Designing a helical minibinder for yeast ribosomal protein uS19

This site on uS19, a protein of the small ribosomal subunit of Saccharomyces cerevisiae, sets hydrophobic side chains beside an arginine-rich helix. The problem for a 71-residue, two-helix binder is to shield the oily surface from water without burying unpaired charges. All structures and outcomes here are computed predictions, and real binding may differ.

Target sequence: SQAVNAKKRVFKTHSYRGVDLEKLLEMSTEDFVKLAPARVRRRFARGMTSKPAGFMKKLRAAKLAAPENEKPAPVRTHMRNMIIVPEMIGSVVGIYNGKAFNQVEIRPEMLGHYLGEFSITYTPVRHGRAGATTSRFIPLK

Starting binder: GEEEEEEARLARAFIPMFYELARELVEAALRNGGSPEAWRKVSRFVTEMSVVVSEVEEELEEEEEEEEEEQ

The two are predicted to dock like this:
Amino acid sequence: SQAVNAKKRVFKTHSYRGVDLEKLLEMSTEDFVKLAPARVRRRFARGMTSKPAGFMKKLRAAKLAAPENEKPAPVRTHMRNMIIVPEMIGSVVGIYNGKAFNQVEIRPEMLGHYLGEFSITYTPVRHGRAGATTSRFIPLK
Amino acid sequence: GEEEEEEARLARAFIPMFYELARELVEAALRNGGSPEAWRKVSRFVTEMSVVVSEVEEELEEEEEEEEEEQ
Repeated sequence: SQAVNAKKRVFKTHSYRGVDLEKLLEMSTEDFVKLAPARVRRRFARGMTSKPAGFMKKLRAAKLAAPENEKPAPVRTHMRNMIIVPEMIGSVVGIYNGKAFNQVEIRPEMLGHYLGEFSITYTPVRHGRAGATTSRFIPLK
Repeated sequence: GEEEEEEARLARAFIPMFYELARELVEAALRNGGSPEAWRKVSRFVTEMSVVVSEVEEELEEEEEEEEEEQ
């Protein structure tokens, strides 16, 4: 039987410290953070700055300013780890890759992915297309 | 000392679990159709937490780089 690896449909089986996914929908962000590790809690307390709100506000403004038959103006961001949410659909985002901003139109099938997944980094990759090493070691032939 | 190492270990374990949780939450809301209010709550939660978690992740990566340089 393979029942265990069918967890791909696992909304009710995912949990963090005993809190089911359904219960998370009932919780506020602040309530969830109380369950997070100390580093996350301290960073959340400091991270109430307006950085992500500013990005979302710019996206909204660009959509409103755009003519009906044209795409919104691109909004640039460095937040590669931001997860794509429904409010972003239809926006054009310039996603920083370490060197330049790659423009991407956000589509519904991108929901739940990171912005950075759609802008490949220009930093040294993990040596890594074929025989990735995780150290400073250079393979010899 | 040990308290700082424990905090780092817990944070490292939390990060991948959060990213998976957030992805599943967004996908579940898409598949099951939520009210507009539920959808906004999911989006707000994911947006706020993603910023915080990514900052912790960067902090941990810097600490690992410093440890490698000391060796």

Each mutant is compared with its parent, the best design so far. Mutations are always in the binder, and residues belong to the binder unless identified as the target's.

1. Phe14 sits among target Tyr16, Phe32, Ala36, Pro37 and Val40, while Glu55 and Glu63 pair with target Arg43 and Arg39, respectively. Is binding enhanced by the Phe14Trp/Glu55Asp/Glu63Trp mutant? Prediction: No, it is essentially unaltered, and the parent stays. Trp14 occupies much the same pocket, trading target Tyr16 for Phe11. Asp55 keeps its salt bridge and adds one to target Lys51, but Trp63 finds no lasting partner. Gains and losses may cancel.

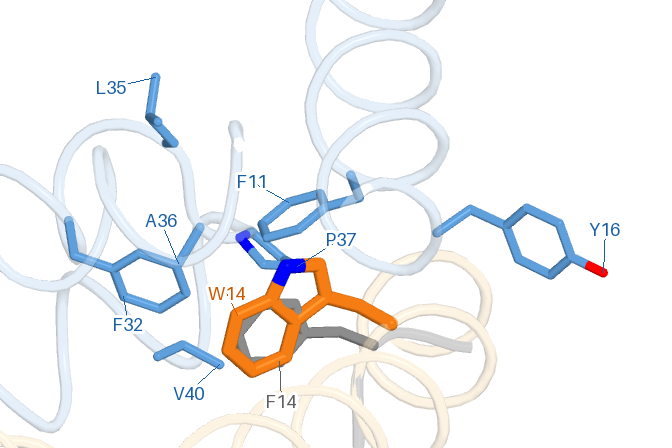
Phe14Trp near target Phe11, Tyr16 and Phe32, with the old side chain gray, the new one orange and target residues blue. These views use one predicted model apiece and draw its polar contacts as dashes; the text goes by what most predictions agree on, which may be fewer bonds.

2. Val51 rests against target Pro52. Would dropping Val51Gly from the panel mean missing a better binder? Prediction: Yes, it is expected to bind better, and it becomes the parent. Gly51 only grazes that proline, which Thr47 now contacts. Removing the side chain may let the second helix settle more comfortably against the target.

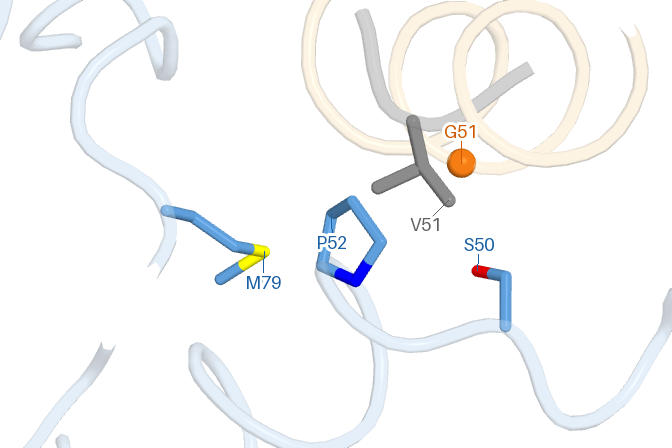
Val51Gly beside target Ser50, Pro52 and Met79.

3. Ala11 touches target Arg39, and Thr47 lies against target Pro52 and Met56. Is Ala11Asp/Thr47Val affinity-enhancing, affinity-reducing or affinity-neutral? Prediction: Affinity-reducing, so it is set aside. Asp11 pairs with target Arg39 and Val47 adds target Met82, while Glu7 loses its salt bridge to target Arg42 and Leu10 leaves target Pro37. These contacts do not clearly explain the decline, and neither mutation can be blamed alone.

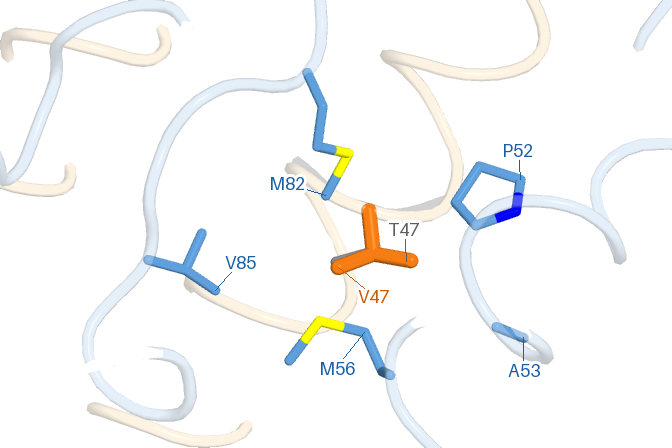
Thr47Val among target Pro52, Met56 and Met82.

4. Ala8 brushes target Arg39, which Ala11 contacts more fully. True or false: Ala8Asp/Ala11Asp strengthens binding. Prediction: False; binding is essentially unchanged, and the parent stays. Both aspartates form salt bridges to that arginine, and Glu7 switches from target Arg42 to Arg9. Exposed ion pairs may do little more than repay the cost of displacing water.

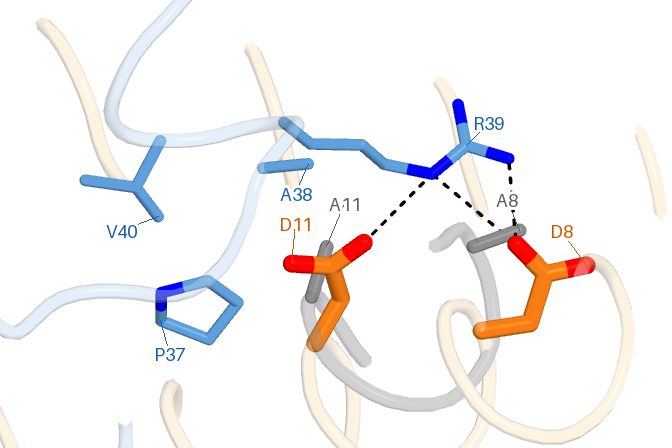
Ala8Asp and Ala11Asp near target Ala38 and Arg39.

5. Ala28 scarcely reaches target Leu21, and Ser43 lies against target Val85 and Glu87. Does Ala28Asp/Ser43Thr enhance binding? Prediction: No, it is essentially unaltered, and neither mutation is kept. Asp28 pairs with target Arg9 and touches target Phe11, whereas Thr43 makes only glancing contacts. Looser packing may offset the new salt bridge.

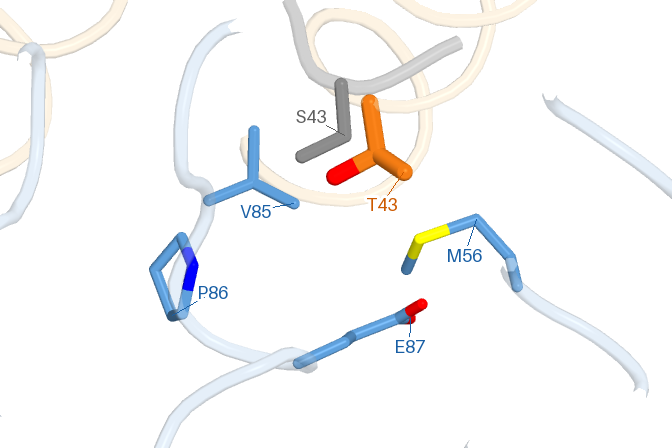
Ser43Thr beside target Met56, Val85 and Glu87.

6. Glu7 touches target Ala38 and pairs with target Arg42, while Glu55 pairs with target Arg43. Would discarding Glu7Trp/Glu55Ser mean missing a better binder? Prediction: No, drop it; modelled binding declines sharply. The binder cannot be placed reliably, so there are no new contacts to read. Removing acids that face the basic helix plausibly hurts, but the two effects cannot be separated.

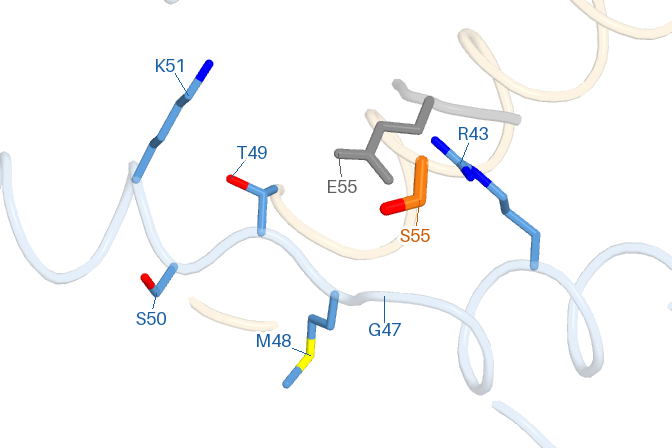
Glu55Ser with target Arg43, Thr49 and Lys51.

7. Ser43 contacts target Val85 and Glu87, and Leu60 leans on target Arg39. Categorise Ser43Thr/Leu60Ile: affinity-enhancing, affinity-reducing or affinity-neutral. Prediction: Affinity-neutral, leaving the parent in place. Thr43 retains target Val85 and Ile60 retains target Arg39. These conservative swaps probably present much the same surface.

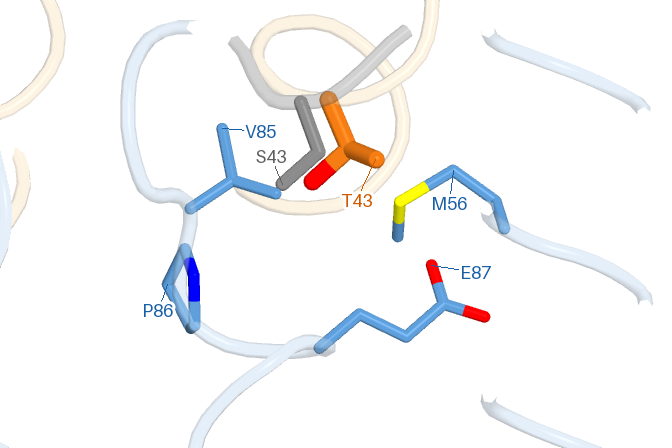
Ser43Thr near target Val85, Pro86 and Glu87.

8. Lys41 hydrogen-bonds to the backbone of target Leu25, and Ser43 meets target Val85 and Glu87. True or false: Lys41Arg/Ser43Thr strengthens binding. Prediction: False; binding is about the same, and the parent stays. Arg41 extends its backbone bonding to target Glu26 and Met27, and Thr43 touches target Glu87. Packing lost elsewhere, including Leu30 against target Leu111, may balance the added bonds.

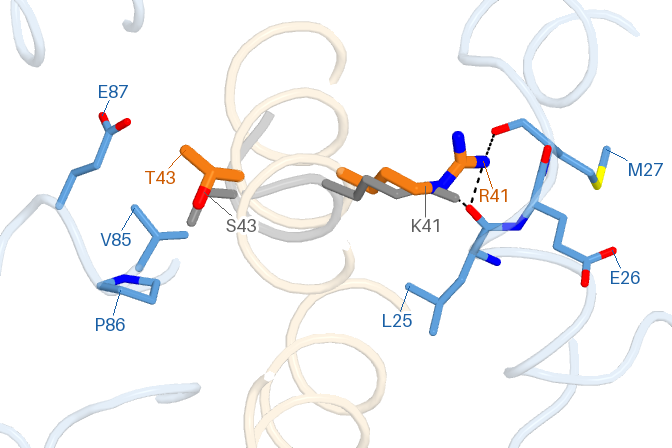
Lys41Arg and Ser43Thr with target Leu25, Glu26, Met27 and Glu87.

9. Ala11 lies against target Arg39. Is binding enhanced by Ala11Asp alone? Prediction: No, it is essentially unaltered, and the mutation is not kept. Asp11 again pairs with that arginine while Glu7 loses target Arg42, suggesting an exchange of salt bridges with no net gain. Ala11Asp by itself therefore does not account for the decline in mutant 3.

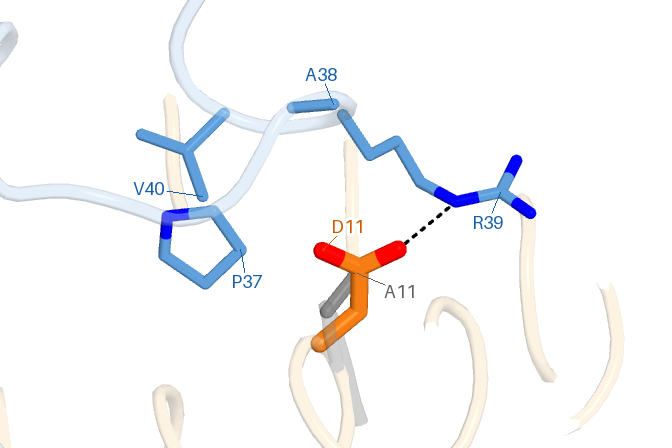
Ala11Asp beside target Pro37 and Arg39.

10. Binder Leu21 nestles against target Leu24 and Phe32. Would leaving out Leu21Val mean missing a better binder? Prediction: No, it is expected to bind about the same, so the parent stays. The shorter valine only skims target Leu21 and Leu24. New polar contacts, such as Glu24 with target His14, may compensate.

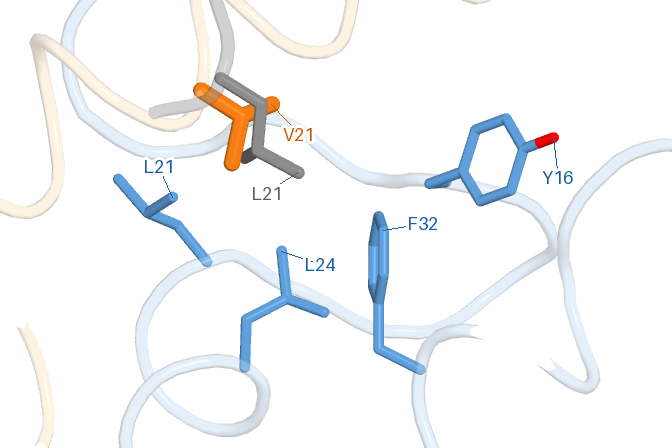
Leu21Val facing target Leu21, Leu24 and Phe32.

11. Ala11 touches target Arg39, Ser50 grazes target Pro52 and Met82, and Glu55 pairs with target Arg43. Is Ala11Asp/Ser50Gln/Glu55Gly affinity-enhancing, affinity-reducing or affinity-neutral? Prediction: Affinity-neutral, and nothing is carried forward. Asp11 meets target Pro37, and Gln50 hydrogen-bonds to the backbone of target Asn81 and Ile83. Gly55 gives up the salt bridge, perhaps cancelling what the glutamine gains.

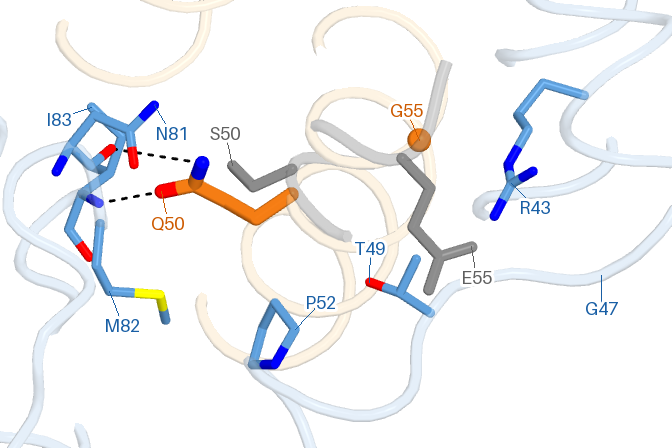
Ser50Gln and Glu55Gly with target Arg43, Asn81, Met82 and Ile83.

12. Tyr19 lightly contacts target Asn81, Ile83 and Tyr114, Thr47 meets target Pro52 and Met56, and Leu60 meets target Arg39. True or false: Tyr19Arg/Thr47Val/Leu60Ile strengthens binding. Prediction: True, binding improves, and this becomes the parent. Arg19 lies against target Tyr114, Val47 adds target Met82 and Val85, and Ile60 keeps its partner. Replacing threonine's hydroxyl with a methyl should suit this nonpolar patch, yet Thr47Val was also in unsuccessful mutant 3, so any benefit seems to depend on its companions.

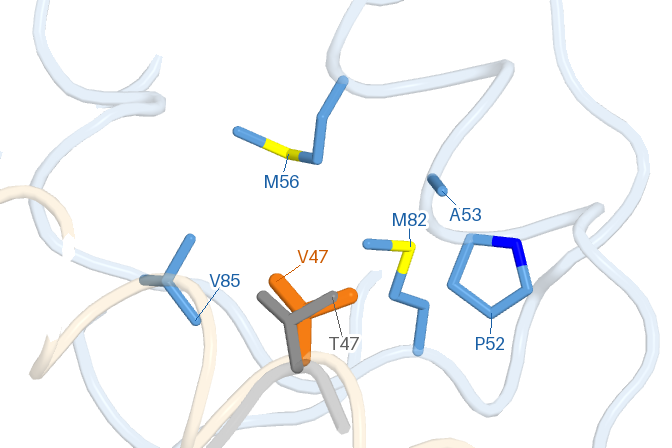
Thr47Val among target Pro52, Met56, Met82 and Val85.

13. Glu7 pairs with target Arg42, and Arg19 rests on target Tyr114. Does Glu7Ala/Arg19Met enhance binding? Prediction: No, it is greatly diminished, and the parent stays. Ala7 has no stable partner, while Met19 touches target Asn81 and Tyr114. Farther away, Phe18 leaves target Phe32 and Lys41 loses its bonds to the target backbone, suggesting that the binder shifts. Glu7 was also replaced in mutant 6, which makes it a suspect, though neither mutant isolates it.

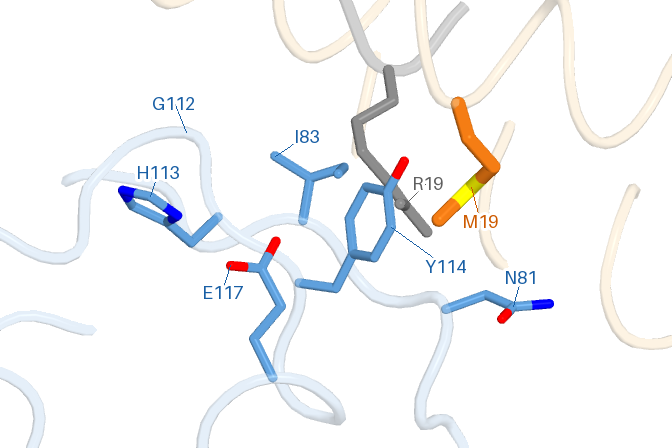
Arg19Met near target Asn81, Ile83 and Tyr114.

14. Ala29 has no consistent contact, and Ser50 just reaches target Met82. Would dropping Ala29Val/Ser50Gln mean missing a better binder? Prediction: Yes, keep it as the new parent; computed binding improves. Val29 reaches target Leu25, and Gln50 hydrogen-bonds to the backbone of target Asn81. Each larger side chain appears to close a gap with suitable chemistry, although their shares of the gain are unknown.

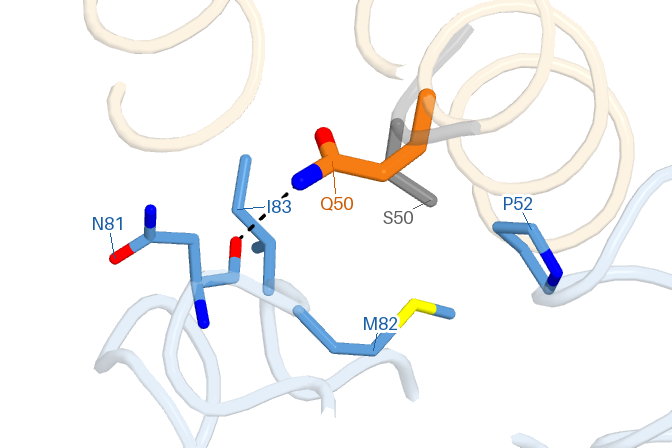
Ser50Gln beside target Asn81 and Met82.

15. Val47 fits against target Pro52, Ala53 and Met56, and Glu48 hydrogen-bonds to target Thr29. Categorise Val47Phe/Glu48Tyr: affinity-enhancing, affinity-reducing or affinity-neutral. Prediction: Affinity-reducing, so the parent stays. Phe47 adds target Met48 and Met82, while Tyr48 leaves target Thr29 for target Phe44, Gly47 and Met48. The rings may push the binder out of position, since the first helix loses some packing.

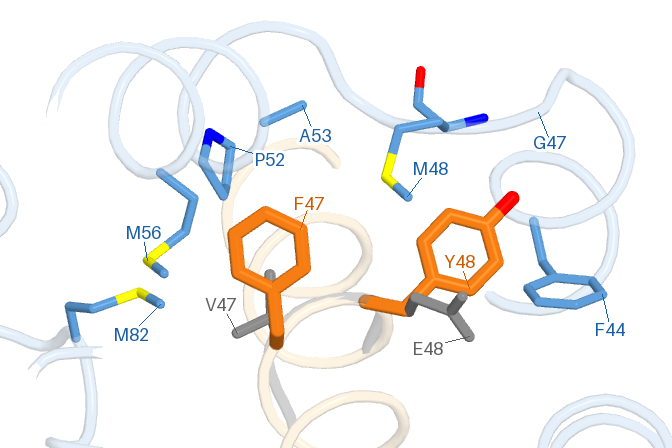
Val47Phe and Glu48Tyr with target Phe44, Met48, Pro52 and Met56.

16. Ala11 touches target Arg39, Arg23 lies along target Gly112 and Tyr114, and Asn32 skims target Val10 and Phe11. True or false: Ala11Gln/Arg23Gln/Asn32Leu strengthens binding. Prediction: False; binding gets weaker, and the mutant is set aside. Gln11 hydrogen-bonds to target Arg39 and Gln23 to the backbone of target Gly112, but Leu32 finds no steady partner. The new bonds may not repay the packing lost by residues 7 and 10 and the removal of the arginine.

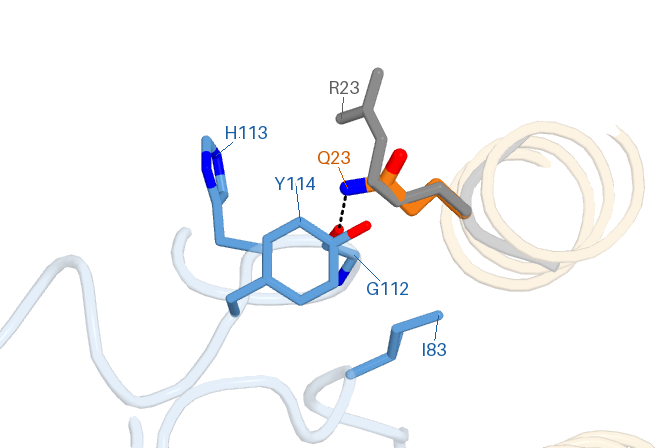
Arg23Gln near target Ile83, Gly112 and Tyr114.

17. Ala28 touches target Phe11, and Trp39 covers target Pro86 and Leu111. Is binding enhanced by Ala28Tyr/Trp39Glu? Prediction: Yes, slightly, and both mutations are kept. Tyr28 spreads across target Leu21, Glu22 and Leu25. Glu39 retains only target Pro86, which Val42 now also contacts. The tyrosine's packing may narrowly outweigh what is lost with the tryptophan.

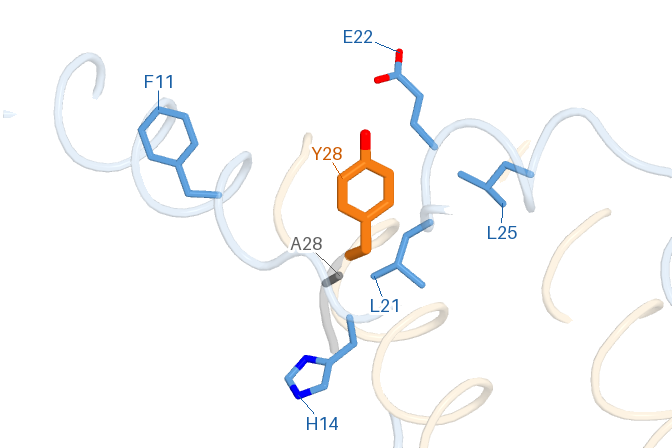
Ala28Tyr beside target Phe11, Leu21, Glu22 and Leu25.

18. Arg19 now only brushes target Asn81, Ile83 and Tyr114, Arg31 grazes target Arg9, and Glu63 pairs with target Arg39. Would omitting Arg19Ile/Arg31Glu/Glu63Tyr mean missing a better binder? Prediction: No, drop it; modelled binding falls steeply. Ile19 contacts target Ile83 and Tyr114, Glu31 engages target Lys8 and Lys12, and Tyr63 has no lasting contact. As in mutant 13, Phe18 loses target Phe32 and Lys41 loses target Leu25, hinting at a similar shift. Both mutants make position 19 hydrophobic, but neither does so in isolation.

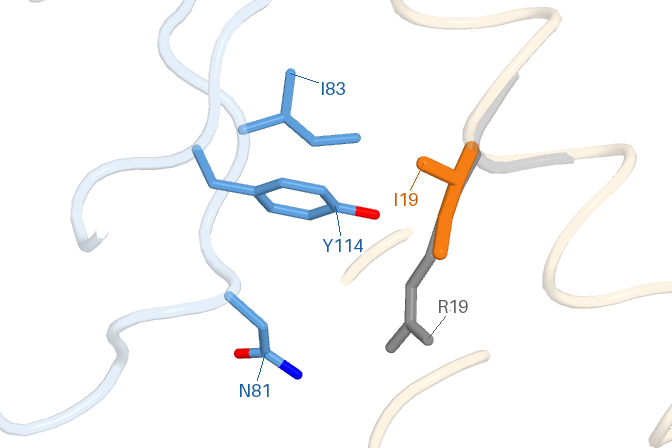
Arg19Ile with target Asn81, Ile83 and Tyr114.

The best design overall is mutant 17, which carries Tyr19Arg, Ala28Tyr, Ala29Val, Trp39Glu, Thr47Val, Ser50Gln, Val51Gly and Leu60Ile. It is predicted to bind far better than the starting design, with moderate confidence in the modelled interface.

Final binder: GEEEEEEARLARAFIPMFRELARELVEYVLRNGGSPEAERKVSRFVVEMQGVVSEVEEEIEEEEEEEEEEQ

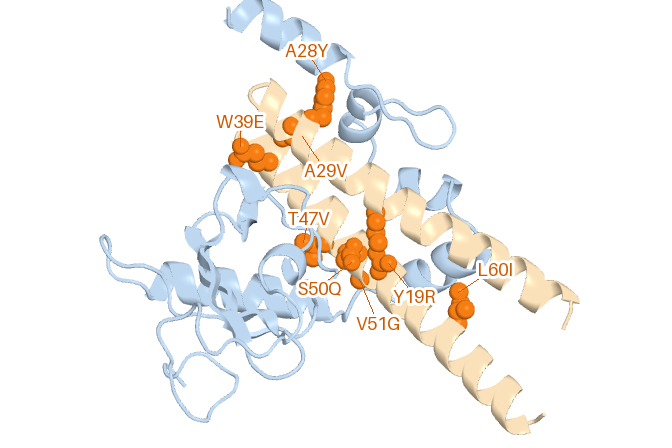
The final complex, with the target pale blue, the binder pale orange and side chains that differ from the start as orange spheres.

The predictions favor a broad hydrophobic face with acids along one edge. Phe14, Phe18, Leu21, Phe45 and Met49 surround target Phe32. Leu25, Tyr28 and Val29 cover the area around target Leu25, and the valines at 46, 52 and 56 meet target Ile83, Val85 and Val40. Several of these positions were never mutated, so their roles rest on contacts alone. Near target Pro52, the favored combination is compact, with valine at 47 and glycine at 51.

Among polar positions, the predictions favor keeping Glu7, Glu55, Glu59 and Glu63 opposite the target's arginines, although individual salt bridges can be lost without evident cost. They also favor arginine at 19 and 23, a long hydrogen-bond donor at 41, and glutamine at 50, which in the final model rests on target Met82. Extra acids at 8 and 11 bring no predicted gain. The changes to avoid, each seen only in combination, are replacing Glu7 with a nonpolar residue, making position 19 aliphatic, and placing aromatic rings at both 47 and 48.